Biochemist: Which surface does our minibinder cover? The target is a hemerythrin-like domain-containing protein from Gammaproteobacteria.

Its sequence is: MNAIDFLIREHERVKQRFLDISDESHREETRKKMFNELCMELIRHEKMEHKVWYPHFKNDDRLDDTVRHLLTEEKHAEQAIRQFDDIKTVAAWERKFNKLMDDVIHHAEEEEQKLFPKVRKLLTEEELEQIGKDMRQFKRQYPKDLH

The 73-residue starting binder is: MTPAERERVELLFQLIQKAGRISRRKPKLSYLKFARKQLAVLEKIAGPDSPIAQKARRIVEEIERLYREAQAQ

Predicted starting complex, target first:
């Protein structure tokens, strides 16, 4: 599986998990547990992208502005995740959760719409397949108990 | 469509269906926004006039109606 298809599949799993957490039929404690697991996976996904994906494009003048923007969004998402520990009320948690959900899904869609078409023009299928292998290897080496 | 595109379209449709089921229990703006985003991608891949896009659009319209009815109460 090439890197782009792998990332798209990862993004779809994140969307599913966000929707499951947003379903208020779950107990609050269960929603928070699922949310904490998703946050660990979001950090794992972003670390994989920083180590395995974005370095291929960081110094390419044709992609530089797009990659810089996407990296800024990831930094903001990581900061937002850390701020959940400070939240004391259900109402504040819900507001921050909905903001994070919107921002993460928007980020994934921007990557897919703005970065991936440009990358398909610049990299061969063989290169994308090799990066996809490296991505899967990174995820296997990352501690499983963090999901 | 390629096999990968077909798989993606099916996953997007399942996400939209799930948003619809959740909205019937408790409508929220966030479910409508979520479903609209998935529909846009699905329509781009499958075509806006494809049978699956038409089905997905009807679900999003139902989510919107449920939300608007809840706001009117």
């Amino acid at each position: 599986m090439n890197a782009i298809d792998f990332l798209i599949r990862e993004h779809e799993r994140v969307k599913q998990r966000f929707l499951d957490i947003s379903d208020e039929s779950h107990r609050e404690e269960t929603r928070k547990k699922m949310f904490n697991e998703l946050c660990m996976e979001l950090i794992r996904h972003e670390k994989m992208e920083h180590k395995v994906w974005y370095p291929h494009f960081k110094n390419d003048d044709r992609l530089d502005d797009t990659v810089r923007h996407l990296l800024t969004e990831e930094k903001h998402a990581e900061q937002a995740i850390r701020q959940f520990d400070d939240i004391k009320t259900v109402a504040a948690w819900e507001r921050k959760f909905n903001k994070l959900m919107d921002d993460v899904i928007h980020h994934a869609e921007e990557e897919e719409q703005k970065l991936f078409p440009k990358v398909r023009k610049l990299l061969t299928e063989e290169e994308l397949e090799q990066i996809g292998k490296d991505m899967r290897q990174f995820k296997r080496q990352y501690p499983k108990d963090l999901h | 469509m390629t096999p990968a595109e077909r798989e993606r379209v099916e996953l997007l449709f399942q996400l939209i269906q799930k948003a619809g089921r959740i909205s019937r229990r408790k409508p929220k703006l966030s479910y409508l926004k979520f479903a609209r985003k998935q529909l846009a991608v699905l329509e781009k891949i499958a075509g806006p006039d494809s049978p699956i896009a038409q089905k997905a659009r009807r679900i999003v319209e139902e989510i919107e109606r449920l939300y608007r009815e809840a706001q009117a109460q």

Structural biologist: Two binder helices and their connecting loop cover a mostly helical face, where the target's Leu19, Met101 and Ile105 lie among many acidic residues. Every structure and outcome here is a computed prediction, not a laboratory measurement.

Biochemist: The first step is K37E. The binder's Lys37, in helix 2, forms a salt bridge with target Asp102 and rests against Glu109. Is the mutation expected to increase affinity?

Structural biologist: No, a decrease is expected. Glu37 loses the bridge and puts a negative charge beside Glu109, which probably repels it. The starting design remains the incumbent, the best so far, on which each step builds.

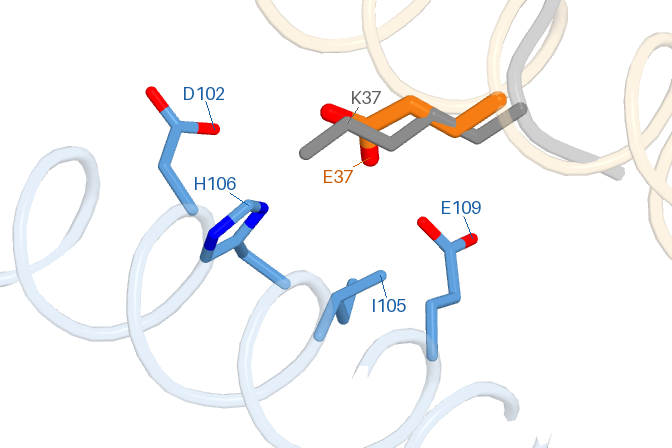
K37E, with the old side chain gray, the new one orange, and target Asp102, Ile105, His106 and Glu109 blue. Each close-up shows one of several predicted models, with close polar atoms joined by dashes; the text follows the consensus of the predictions, so the two can differ.

Biochemist: L12Y with K37N replaces that lysine and helix 1's Leu12, which grazes target Glu12 and Lys15. Is this variant predicted to bind more or less avidly than the incumbent?

Structural biologist: Less avidly, by prediction. Tyr12 hydrogen-bonds to target Glu12 and Glu112, and Asn37 to Glu109. But the Asp102 bridge goes, as does binder Arg8's bridge to Glu12. Neutral hydrogen bonds may be poor substitutes, though either mutation could be responsible.

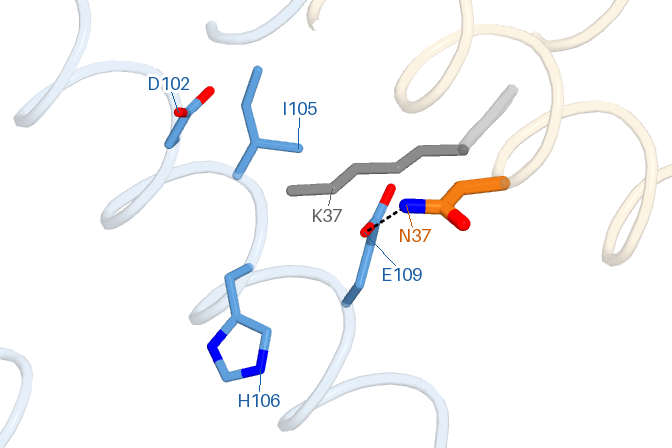
K37N beside target Asp102, Ile105, His106 and Glu109.

Biochemist: Ala19, in binder helix 1, just brushes the target's Leu19. Is A19G likely to make the binder stickier?

Structural biologist: No, likely less sticky. Glycine brushes the same leucine, so the contacts don't explain it. Its flexible backbone may destabilize the helix.

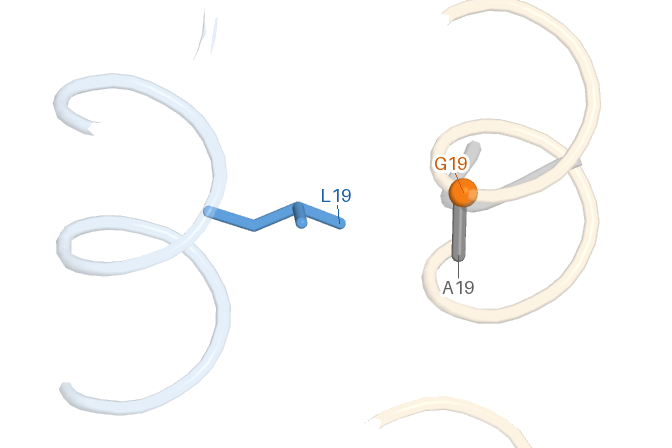
A19G beside target Leu19.

Biochemist: Binder Phe34, in helix 2, nestles against target Lys15, Leu19, Met101 and Ile105. Does F34W improve or worsen predicted binding?

Structural biologist: It worsens it greatly, and the binder can no longer be placed reliably. I infer that tryptophan's larger ring doesn't fit this mostly hydrophobic site.

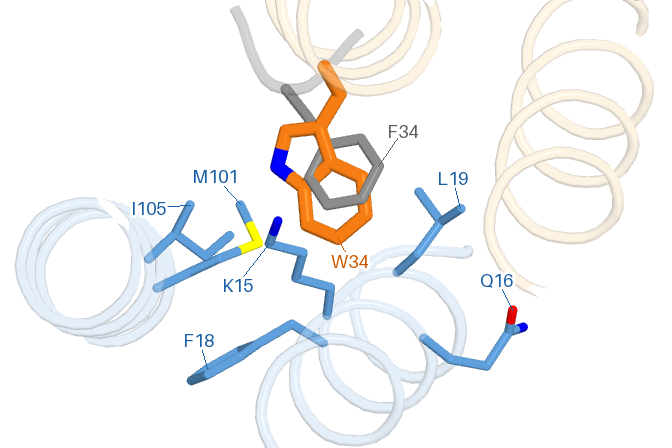
F34W among target Lys15, Leu19, Met101 and Ile105.

Biochemist: Binder Arg8, in helix 1, touches target Ile8 and bridges to Glu12 and Glu112, near the like-charged Lys15. Should I expect R8I to boost binding, together with K37H at the lysine that pairs with Asp102?

Structural biologist: No, expect a decline. The isoleucine still touches target Ile8, and His37 hydrogen-bonds to Glu109, but both positions lose their salt bridges. Either loss could matter on such an acidic surface.

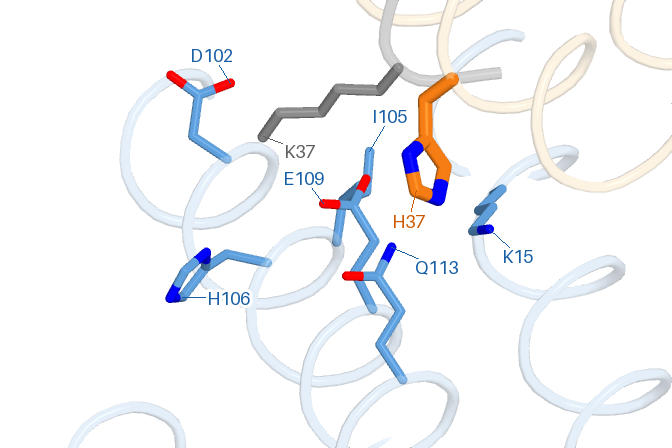
K37H with target Asp102, Ile105, His106 and Glu109.

Biochemist: Binder Leu15, in helix 1, lies against target Lys15 and Gln16. The loop's Lys28 pairs with target Glu24, near Arg31. Is L15Y with K28Q expected to increase affinity?

Structural biologist: No, a large decrease is expected, with no trustworthy arrangement of the complex. Tyrosine may crowd the interface, and glutamine gives up a charge, but their effects can't be separated.

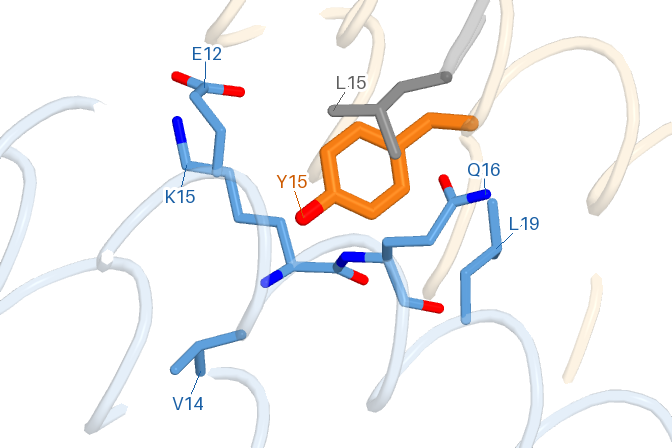
L15Y, laid onto the earlier design's pose, with target Glu12, Lys15, Gln16 and Leu19.

Biochemist: Binder Ser30, in helix 2, hardly reaches target Asn98. Is S30V likely to make the binder stickier?

Structural biologist: Yes, likely much stickier, and this becomes the incumbent. Val30 fits against target Asn98, Met101 and Asp102. Elsewhere, binder Lys33 gains a bridge to Asp102 and Leu15 reaches target Leu19, although the loop sits less closely against Glu24. Valine probably fills a gap, extending the hydrophobic patch around Phe34.

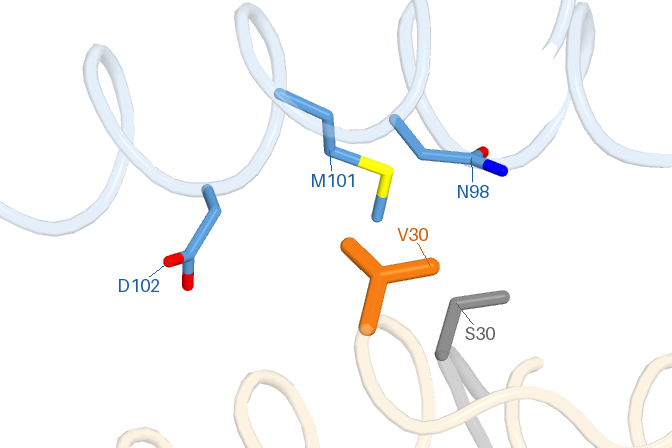
S30V with target Asn98, Met101 and Asp102.

Biochemist: With Val30 in place, binder Lys18 in helix 1 lies along target Leu19 and Asp20, forming a salt bridge with the latter. Does K18I improve or worsen modelled binding?

Structural biologist: It worsens it sharply, leaving the binder's placement uncertain. Lysine offers a flexible hydrocarbon stem for the leucine and a charged tip for the aspartate, and short, branched isoleucine presumably can't do both jobs.

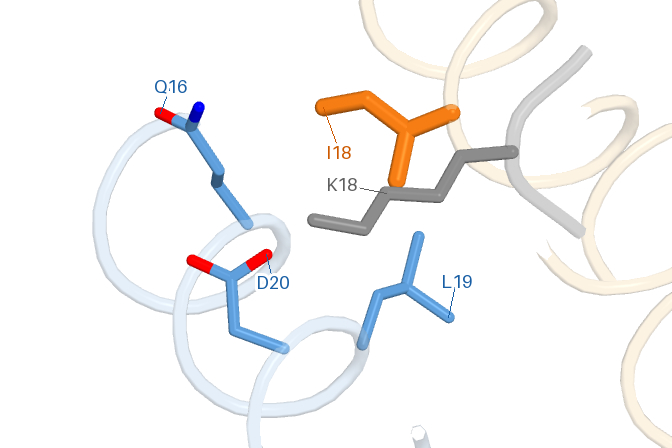
K18I with target Gln16, Leu19 and Asp20.

Biochemist: Further along helix 1, Ile22 contacts target Leu19, Ser22 and Asp23. Should I expect I22L to boost binding?

Structural biologist: Yes, a boost is likely, so Leu22 joins Val30 in the incumbent. It keeps the Leu19 and Asp23 contacts, while binder Tyr31 gains contact with Leu19 and a hydrogen bond to the backbone of target Ser22. Leucine suits helices better, and its shape may let the tyrosine settle.

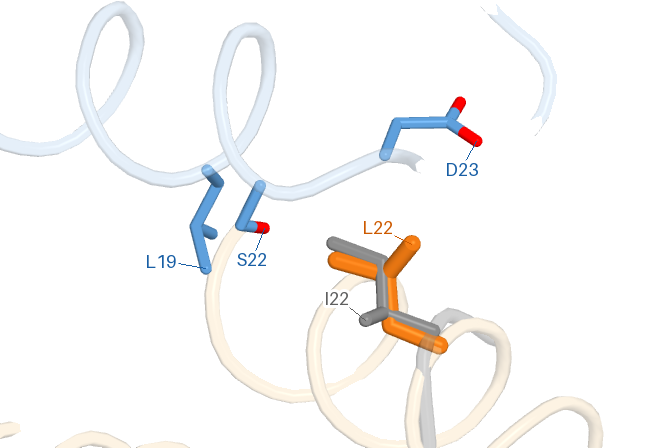
I22L with target Leu19, Ser22 and Asp23.

Biochemist: So Tyr31, in helix 2, now touches target Leu19 and hydrogen-bonds to Ser22. Is Y31Q expected to increase affinity?

Structural biologist: No, a decrease is expected. Gln31 only skims those residues, and a bridge gained between binder Glu7 and target Arg9 doesn't compensate. A polar amide may be a poor neighbour for Leu19.

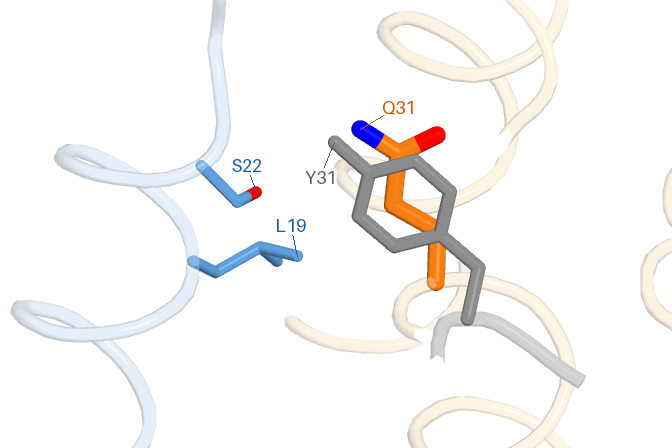
Y31Q beside target Leu19 and Ser22.

Biochemist: R8A with Y31H changes that same tyrosine and the arginine bridging to target Glu12 and Glu112. Would you predict this variant binds more or less avidly?

Structural biologist: Less avidly, I'd predict. His31 hydrogen-bonds to target Ser22 but gives up the packing against Leu19, and Ala8 scarcely reaches Glu12. The lost salt bridges plausibly hurt, though both mutations may contribute.

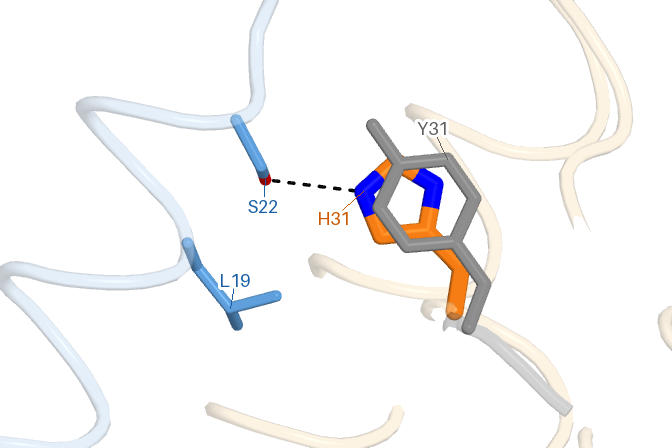
Y31H beside target Leu19 and Ser22.

Biochemist: Binder Leu12 still makes only glancing contact with target Glu12 and Lys15. Is L12K likely to make the binder stickier?

Structural biologist: No, likely far less sticky. Lys12 bridges to target Glu12 and Glu109, but sits near the positive Lys15, and binder Arg8 loses its own Glu12 bridge. The lysine may compete with the arginine, so a new salt bridge needn't be a net gain.

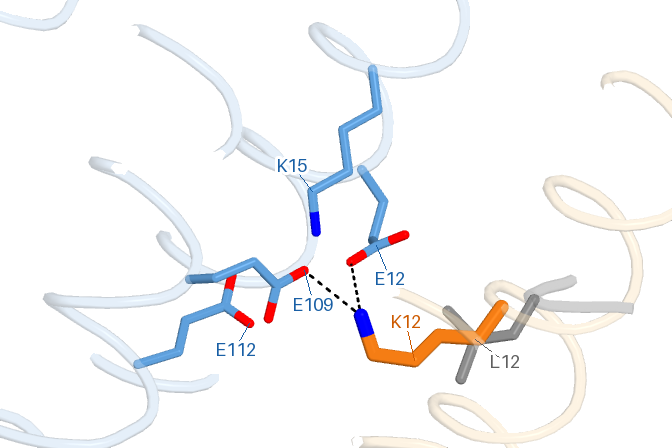
L12K among target Glu12, Lys15, Glu109 and Glu112.

Biochemist: Binder Lys18 touches target Leu19 and pairs with Asp20, while Gln38 in helix 2 hydrogen-bonds to target Lys15. Does K18W with Q38F improve or worsen predicted binding?

Structural biologist: It worsens it severely, and no dependable complex emerges. Both mutations replace a polar partner with a bulky ring, so lost pairing or crowding at either site could be the cause.

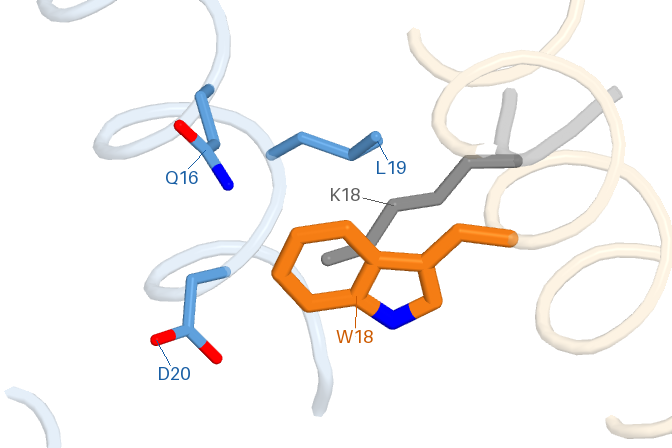
K18W with target Gln16, Leu19 and Asp20.

Biochemist: R8F alone replaces the arginine that meets target Ile8, Glu12 and Glu112. Should I expect a boost in binding?

Structural biologist: No, expect a steep decline. Phe8 keeps the contact with target Ile8 but can't pair with the glutamates. This step isolates the position, and suggests that hydrophobic contact can't replace the charge there.

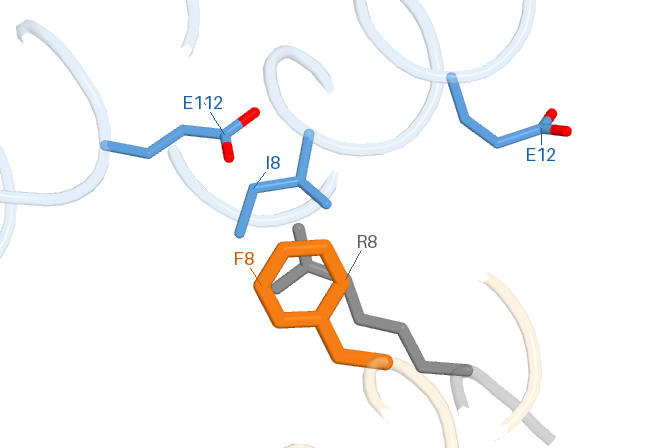
R8F with target Ile8, Glu12 and Glu112.

Biochemist: K18R with Y31L changes the lysine at target Leu19 and Asp20, and the tyrosine at Leu19 and Ser22. Is the pair expected to increase affinity?

Structural biologist: Yes, an increase is expected, and both enter the incumbent. Arg18 keeps the lysine's contacts and adds a hydrogen bond to the backbone of target Gln16. Leu31 only grazes Leu19 and Ser22, and binder Arg25 loses its bridge to target Asp23. Arginine's extra bond may outweigh those losses, and leucine may suit its surroundings better than glutamine does, but neither mutation can be credited alone.

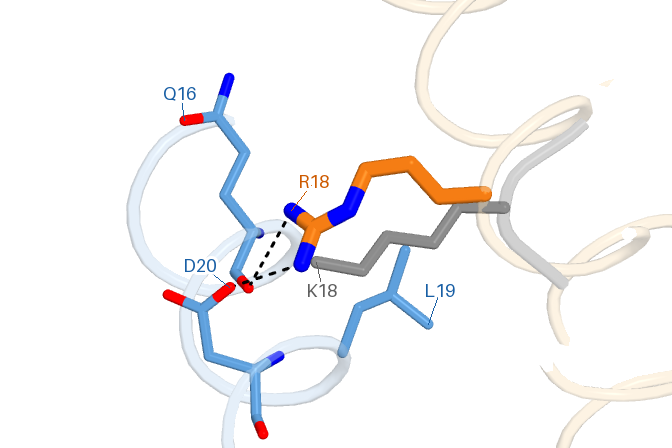
K18R with target Gln16, Leu19 and Asp20.

Biochemist: Binder Arg25, ending helix 1, now leans on target Ser25, and the loop's Lys26 pairs with target Glu24. Is R25K with K26N predicted to bind more or less avidly?

Structural biologist: About equally avidly in the prediction, so the incumbent stays. Lys25 bridges to target Asp23, while Asn26 trades the Glu24 bridge for a hydrogen bond. The gain and loss may cancel.

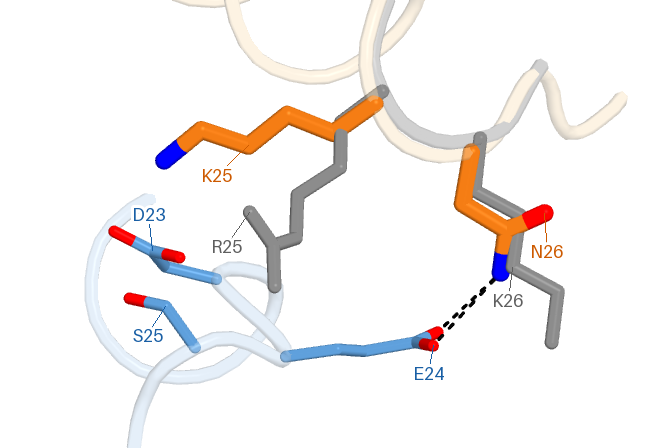
R25K and K26N with target Asp23, Glu24 and Ser25.

Biochemist: Binder Arg8 still holds its glutamates, and Val41 in helix 2 lightly touches target Glu109 and Gln113. Is R8M with V41A likely to make the binder stickier?

Structural biologist: No, likely much less sticky. Met8 rests against target Glu12 without a salt bridge, and Ala41 makes no consistent contact. That fits the other replacements of Arg8, though V41A may share the blame.

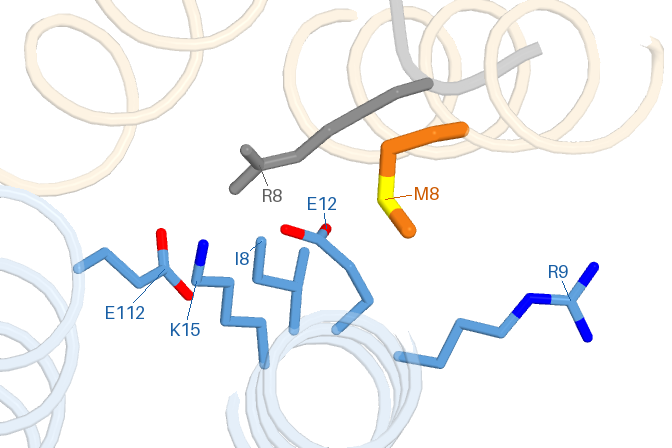
R8M with target Ile8, Glu12, Lys15 and Glu112.

Biochemist: Which design comes out best overall?

Structural biologist: The one carrying K18R, I22L, S30V and Y31L. It has a confidently modelled interface and is predicted to bind far better than the start.

Its sequence is: MTPAERERVELLFQLIQRAGRLSRRKPKLVLLKFARKQLAVLEKIAGPDSPIAQKARRIVEEIERLYREAQAQ

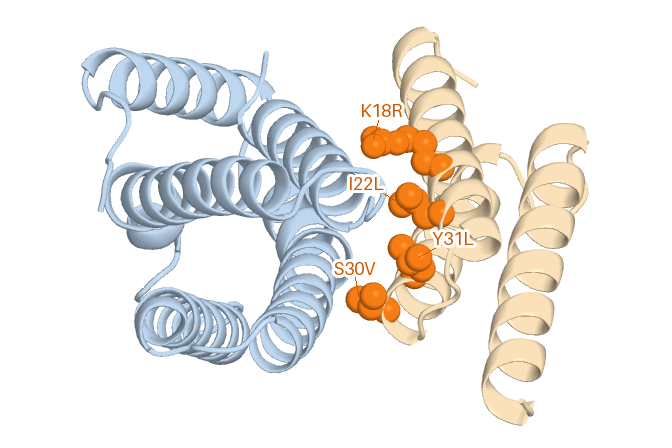
The whole final complex, with the target pale blue, the binder pale orange, and side chains that differ from the start as orange spheres.

Biochemist: What does this target want from a binder?

Structural biologist: The predictions favor a closely fitted hydrophobic centre edged with positive charge. In the centre, the binder's Leu15, Leu22 and Phe34 gather around target Leu19, with Phe34 also reaching Met101 and Ile105. A small nonpolar side chain at binder position 30 extends that patch, and valine there gives the clearest gain.

Around it, they favor long, basic binder side chains facing target acids: Arg8 for Glu12 and Glu112, arginine or lysine at 18 for Asp20, and Lys37 for Asp102, which Lys33 also reaches. Positions 25 and 26 look more tolerant, and position 31 accepts leucine, at least alongside Arg18.

They disfavor removing the positive charge at binder positions 8, 18 or 37, adding lysine at 12, and putting glycine at 19, glutamine at 31 or tryptophan at 34. Aromatic rings at 15 and 38 are also suspect, although each appears only alongside another mutation.